An arginine, charged at its tip but oily along its stem, stood on a strand beside a largely hydrophobic patch of our target, the nitroreductase of Mycolicibacterium arabiense. A 92-residue minibinder was modeled against that site. All structures and binding effects here were computed, and none was measured in the laboratory.

The target's sequence was: MKETGAQSKASPAGVDLTVLPDEGWIYAQNQELEKLNCSGTTDSLALTVDGEEKQVIVVTVRGAKTGQPRRIPLMRVEHNGHYAAVASKGGYATPPAWYHNFKANPAVQLQDGMTIGNFMAREIVGEERSLWWGRAVQAFGPYEDYAEKAARQIPVFVLEPAD

The binder began as: MSKLYVMIINLFREISYEELLKIGLEIKDKVPMPILAIDIKTMQIQLLSKKPFTDEDIEKVKKVLKKFDIGNFKVILKDKEGNILKELNISQ

A model of the two together, with the target as the first chain:
């Protein structure tokens, strides 16, 4: 049995955000999102898996070749103010293009909801990677399927505050 | 009643969740103040808004999707009561 680190919230089980919403569900979601009534926050961009809302962060990194800022939406995988960036590319055999951007330009900006901060990206391996991979799978179960599909170890970065 | 207007975008081609999230972020940049929900199993993007969606908003969505080489999709606009205001099958 997997154990979550948070108390169970009274969210409707089996509610599917991608089905045409009924009146009650839209009202419930609207009430929760009024706190986030701010254009450009990551809390207004949600990903649903089997009716469960998953949170997204946005990382801005400079392109390795162009130096241009690139915004990268990532699954929110957070622990004690540190984040993981999982370079899964949906299970494809090659990493996403932004993998190389993090390697070349590890100083990044990260937006989590209303909060924006500066972070350093560091590719992790071994036991540190295994720990963060477990957190990533807890946050987004499909990462296990992507790992099987890719047939290779998916790169993981930790993003640490840079003040 | 504190209901929302809805734009539903159904993609007919499967793409990765990373690409779908990036599309959502770009749409959010172009269409003012939407609440976005994305489902990777049905390839559906929903925009929710306190204001009605316009034909200009649909044109902004079309431009983003064309940038990502998505040429076939459906757009449904609903009012706050759930009535379909517009339904378009788009091929571009």
């Amino acid at each position: 049995m997997k154990e979550t680190g948070a108390q169970s919230k009274a969210s409707p089980a089996g509610v599917d955000l991608t089905v045409l919403p009924d009146e009650g569900w839209i009202y419930a979601q609207n009430q929760e999102l009024e706190k986030l009534n701010c254009s450009g926050t990551t809390d207004s961009l949600a990903l649903t898996v089997d009716g469960e809302e998953k949170q997204v962060i946005v990382v801005t990194v400079r392109g390795a070749k162009t130096g241009q800022p690139r915004r990268i939406p990532l699954m929110r995988v957070e622990h004690n103010g540190h984040y993981a960036a999982v370079a899964s590319k949906g299970g494809y055999a090659t990493p996403p293009a932004w993998y190389h951007n993090f390697k070349a330009n590890p100083a990044v900006q990260l937006q989590d909801g209303m909060t924006i901060g500066n972070f350093m990206a560091r590719e992790i391996v071994g036991e540190e990677r295994s720990l963060w991979w477990g957190r990533a799978v807890q946050a987004f179960g499909p990462y296990e399927d992507y790992a099987e599909k890719a047939a290779r170890q998916i790169p993981v970065f930790v993003l640490e505050p840079a003040d | 009643m504190s209901k929302l207007y809805v734009m539903i975008i159904n993609l007919f081609r499967e793409i990765s969740y990373e690409e779908l999230l990036k599309i959502g972020l770009e749409i959010k940049d172009k269409v003012p103040m939407p609440i976005l929900a994305i489902d990777i199993k049905t390839m559906q993007i929903q925009l929710l808004s306190k204001k009605p969606f316009t034909d200009e908003d649909i044109e902004k969505v079309k431009k983003v999707l064309k940038k990502f080489d998505i040429g076939n999709f459906k757009v449904i606009l609903k009012d706050k009561e759930g009535n379909i205001l517009k339904e378009l099958n788009i091929s571009q």

The binder's second strand paired with the target's backbone at S44, A46 and T48. Its first helix laid Y17 among the target's F140, Y143 and Y146, set L21 and L25 against target P73, and offered D29 to that arginine, R71.

The first step, L25→I/L36→F, was computed to bind far more weakly than the start. Binder L25 had rested on target L45, R71 and P73, while binder L36 joined the strand pairing and also touched L45. The variant could not be placed reliably, so crowding around L45 was only a guess.

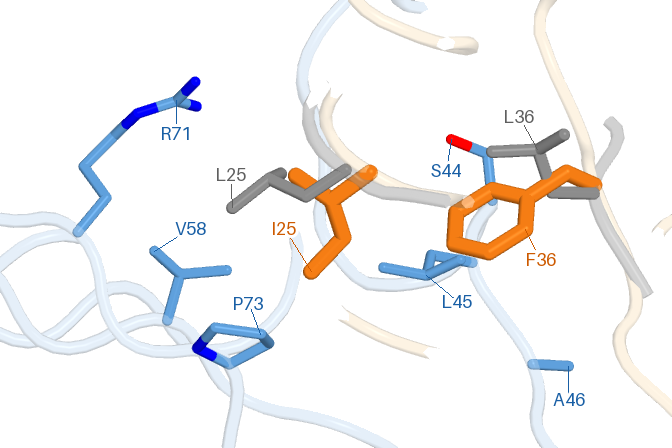
L25→I/L36→F is overlaid on the earlier pose near target L45, R71 and P73, with old side chains gray, new ones orange and target residues blue. Only one of the repeated predictions is pictured each time, with dashes for its possible hydrogen bonds; the text follows the consensus of the predictions, so the two can differ.

Next came I38→P, and its predicted consequence for complex formation was a large loss. Binder I38 had made backbone hydrogen bonds with target A46 and T48 and leaned on L47. Proline has no amide hydrogen to donate, which probably broke the pairing; no dependable pose emerged.

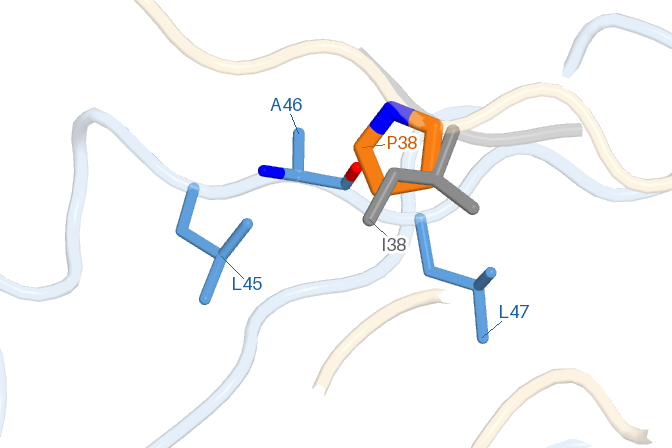
I38→P is superimposed on the earlier pose beside target L45, A46 and L47.

S2→Y/K28→T was flagged for a possible loss of affinity. Binder S2 had formed a backbone hydrogen bond with target N30, and binder K28 had hydrogen-bonded to target S44. Threonine may have been too short to reach, but the pose was uncertain and either substitution could have been responsible.

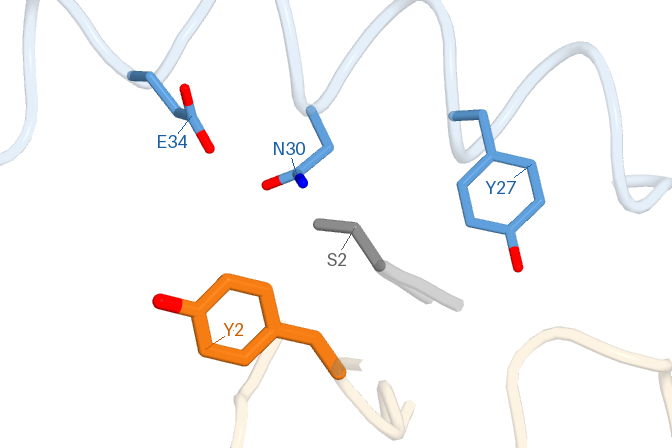
S2→Y appears on the earlier pose with target Y27, N30 and E34.

The model suggested that K22→Q left affinity higher than before. The lysine, on the binder's first helix, had only grazed target P73. Glutamine settled against that proline and hydrogen-bonded to the backbone of target R71, and removing a positive charge near the arginine may also have helped. Although the pose shifted and binder L25 lost target L45, this became the best design so far.

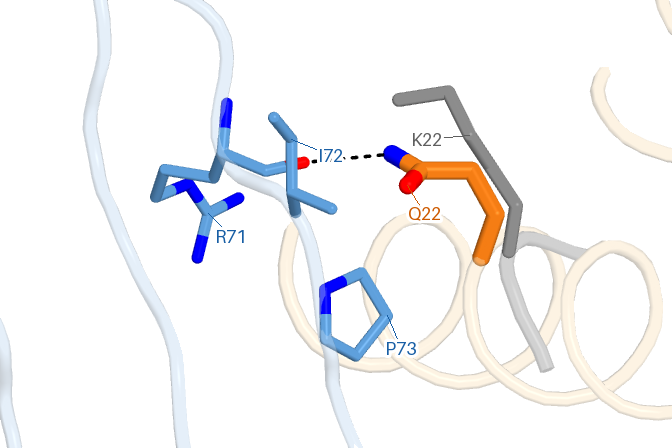
K22→Q is shown with target R71, I72 and P73.

Against that design, the V6→T variant was predicted to bind about equally well. Neither residue, on the binder's first strand, held a lasting contact with the target. A shift brought binder I35 against target N30 without evident benefit, and valine stayed.

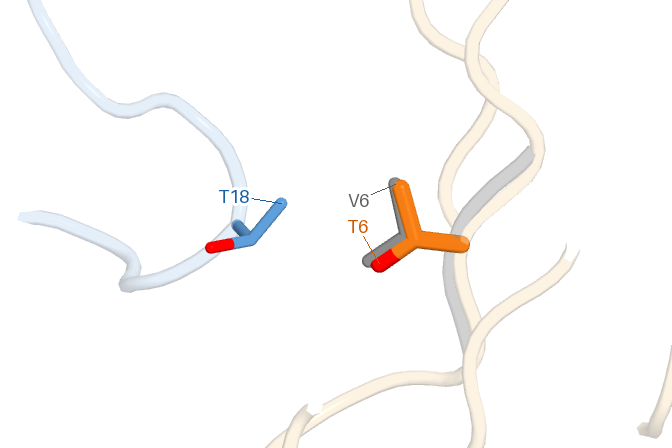
V6→T is shown with target T18, the old binder laid onto the new pose.

With A37→S/I38→L, modeled engagement with the target strengthened. On the binder's pairing strand, alanine had merely brushed target A46, whereas serine hydrogen-bonded to T48. Leucine preserved the backbone bonds and the contact with target L47 while also reaching L45. Either new contact could have explained the gain, and both substitutions were carried forward.

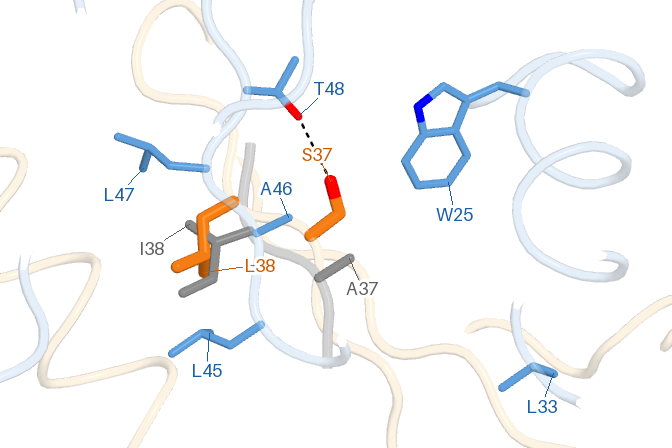
A37→S/I38→L appears alongside target L45, A46, L47 and T48.

For K41→F, the calculation gave much weaker binding. The binder's loop lysine had lain against target D50, which phenylalanine hardly reached. The pose moved, and binder Y17 lost its hydrogen bond to target S88 and its packing with L47 and G90. An acidic neighbor presumably suited a positive charge better than an aromatic ring.

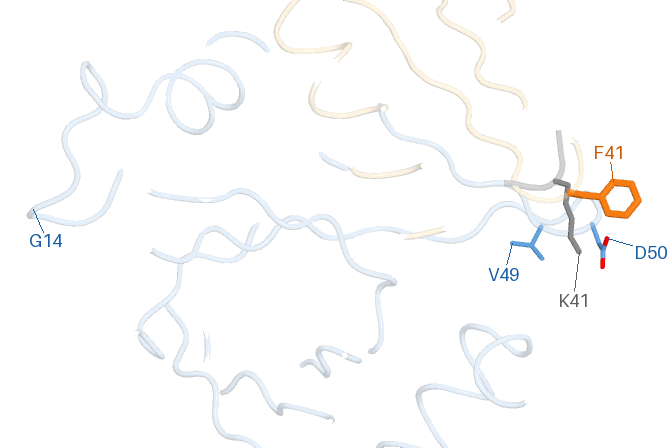
K41→F is shown near target V49 and D50.

L4→N/D29→W carried a heavy predicted cost for complex formation. Binder L4 had touched target L33, and binder D29 had formed the salt bridge with target R71. No trustworthy pose remained. Losing the charge pair was a plausible cause, though it was not tested alone.

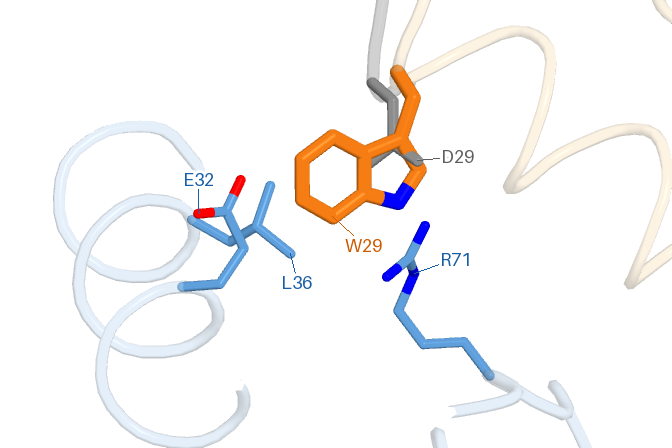
D29→W is drawn with target E32, L36 and R71.

For I40→L/Q44→L, the prediction signaled a drop in affinity. At binder position 40, leucine retained target V49 and F140 but gave up L47 and the backbone bond to T48. Binder L44 found target P21, where glutamine had had no stable partner, while binder Y17 slipped off target G90. The new contact apparently did not repay the losses.

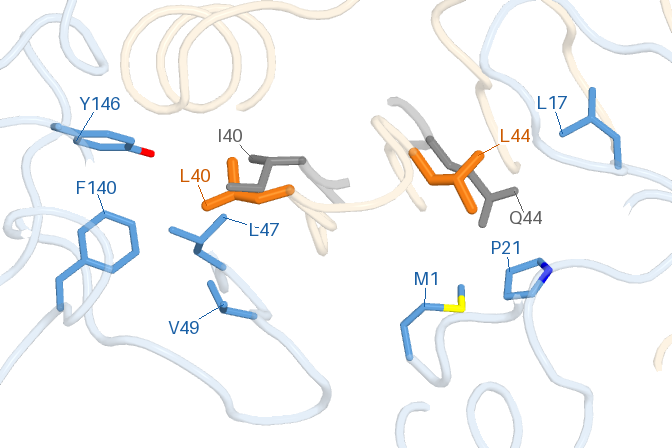
I40→L/Q44→L is shown among target P21, L47, V49 and F140.

The model put affinity far lower after L4→F/L20→F. Binder F4 still met target L33, and F20, on the binder's first helix, pressed against target L47, which leucine had scarcely touched. The pose shifted, but these contacts did not explain the loss.

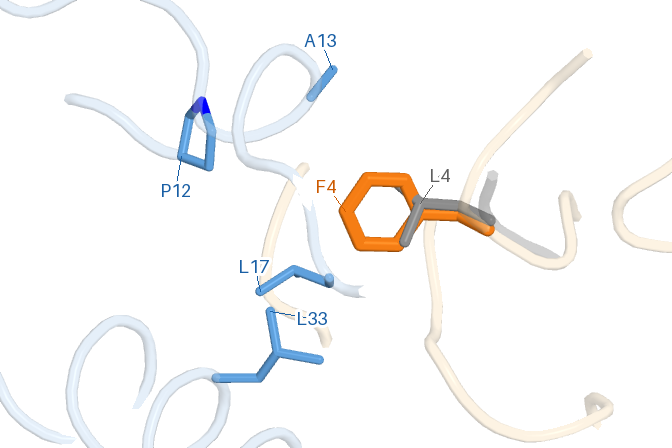
L4→F is shown near target L17 and L33, with the old binder superimposed on the new pose.

Compared with the best design so far, L4→M/I40→Y was expected to bind more weakly. Methionine let go of target L33. Tyrosine kept target T48 and V49 and hydrogen-bonded to Y146, but lost L47 and F140. As the binder moved, its Y17 lost target S88 and G90, and its S37 lost the bond to target T48. Perhaps the ring was too bulky for isoleucine's place.

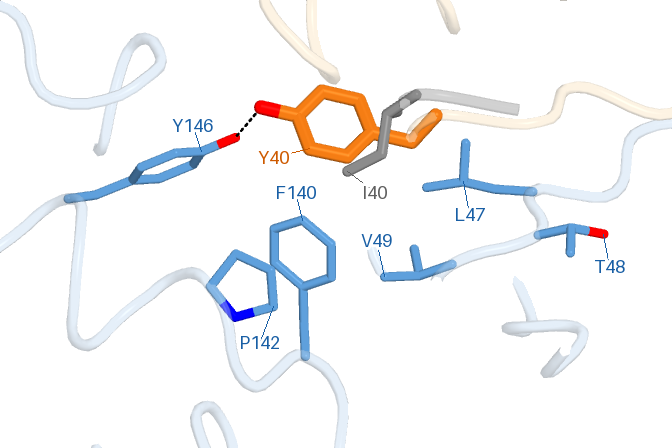
I40→Y appears with target L47, T48, V49, F140 and Y146.

Predicted engagement faded with L38→V/M43→F. Valine maintained the strand pairing and the contact with target L47 but no longer reached L45, and binder Y17 lost target G90 as the pose shifted. Binder position 43 had no persistent contact before or after, so the shorter side chain at 38 seemed the likelier cause.

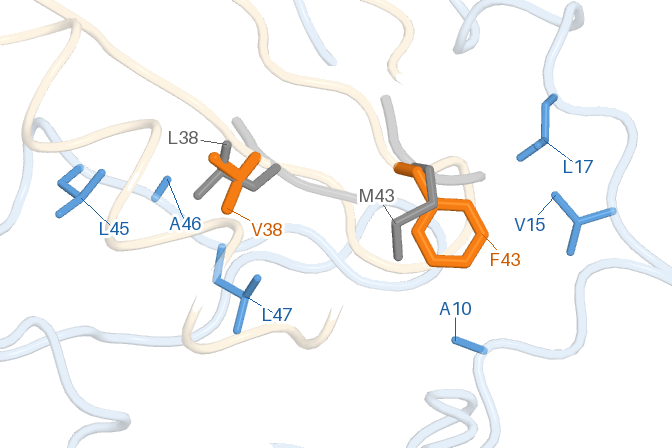
L38→V/M43→F is drawn with target V15, L17, L45 and L47.

L36→V was computed to bind more tightly. Like leucine, the binder's valine paired with target S44 and A46 and rested on L45. Elsewhere, binder Y17 lost target L47, and binder Q22 lost its bond to target R71, so the contacts did not account for the gain. Valine's preference for strands may have steadied the pairing, and the substitution was kept.

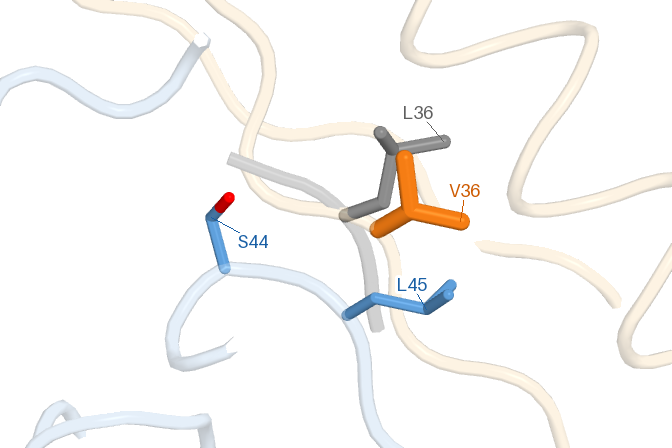
L36→V is shown beside target S44 and L45.

L4→S made essentially no predicted difference to complex formation. The binder's loop lost its contact with target L33 and the pose shifted, suggesting that this contact contributed little. Leucine was retained.

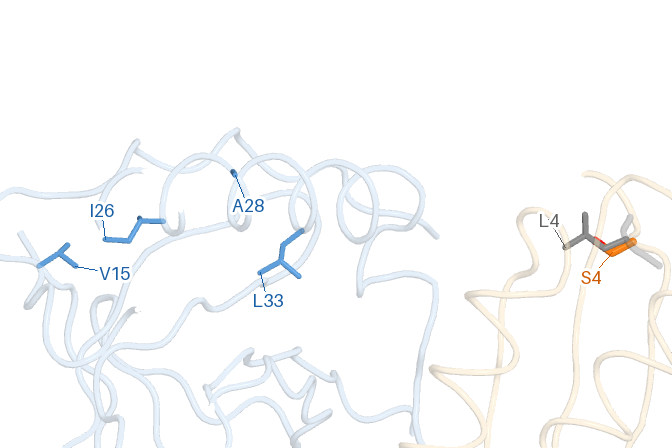
L4→S appears with target I26, A28 and L33.

L38→P was flagged for a large predicted loss of affinity. The binder's leucine had covered target L45 and L47 and bonded to the backbone of A46 and T48. Proline sustained none of this, and the binder adopted a different pose, as would be expected if the strand pairing had broken.

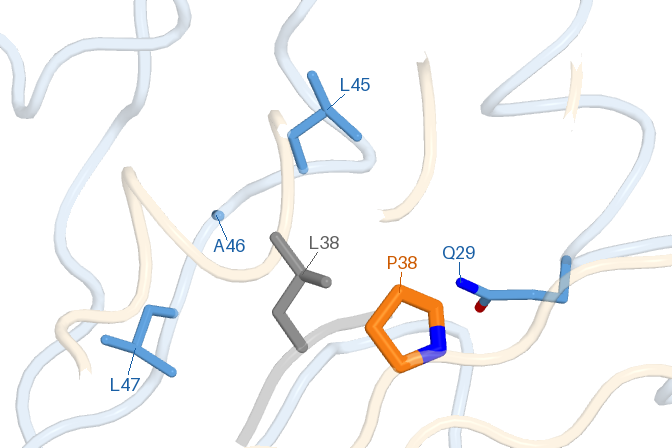
L38→P is shown with target L45, A46 and L47.

According to the model, M1→W left affinity about where it was. The binder's first residue went from skimming target N30 to lying against V19. In the shifted pose, binder Y17 regained target L47 and binder M33 met target Y27, yet the extra contacts brought no clear advantage, and tryptophan was not kept.

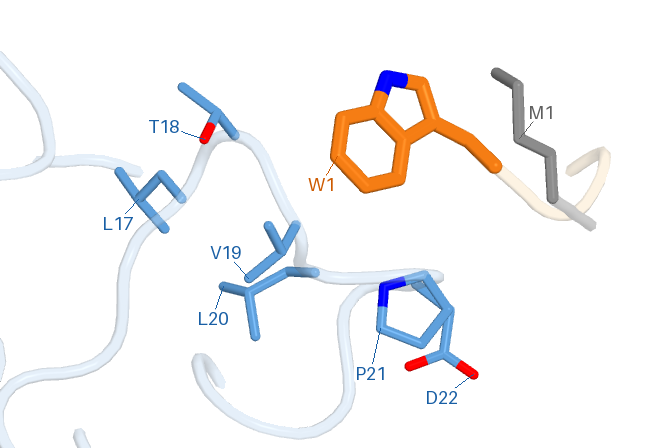
M1→W is shown near target V19, L20 and P21, the old binder overlaid on the new pose.

The M1→R variant and the best design so far were predicted to bind about alike. Arginine only brushed target L20, while a shift returned binder Y17 to target L47. This end of the binder appeared tolerant, and methionine stayed.

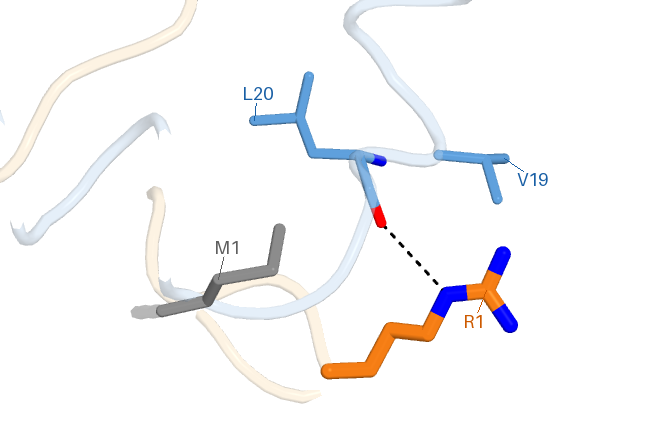
M1→R is drawn beside target V19 and L20, with the old binder placed on the new pose.

The best design overall carried K22→Q/L36→V/A37→S/I38→L. Its interface was modeled with confidence, and it was predicted to bind far better than the start.

Its sequence was: MSKLYVMIINLFREISYEELLQIGLEIKDKVPMPIVSLDIKTMQIQLLSKKPFTDEDIEKVKKVLKKFDIGNFKVILKDKEGNILKELNISQ

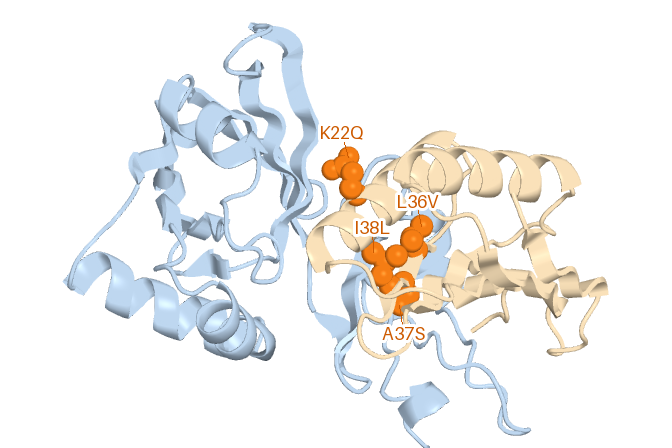
The whole final complex shows the target in pale blue and the binder in pale orange, with side chains changed from the start as orange spheres.

So what did this target want? The predictions favored, above all, an unbroken binder strand paired with target S44, A46 and T48. Along it, they preferred valine at binder position 36, and serine at 37 together with a leucine at 38 long enough to cover target L45 and L47. Just beyond, they favored keeping isoleucine at 40 against target L47, V49 and F140, and lysine at 41 beside target D50.

On the binder's helix, the favored design held Y17 in the target's aromatic cluster, L21 and L25 on the hydrophobic patch, a neutral Q22 on target P73, K28 at target S44, and an acidic D29 opposite target R71. Binder positions 1, 4 and 6 mattered little when changed alone. The predictions argued most directly against proline at 38 and phenylalanine at 41. Aromatic rings at 20, 29, 36 and 40 also looked unwise, although each was seen only alongside another substitution.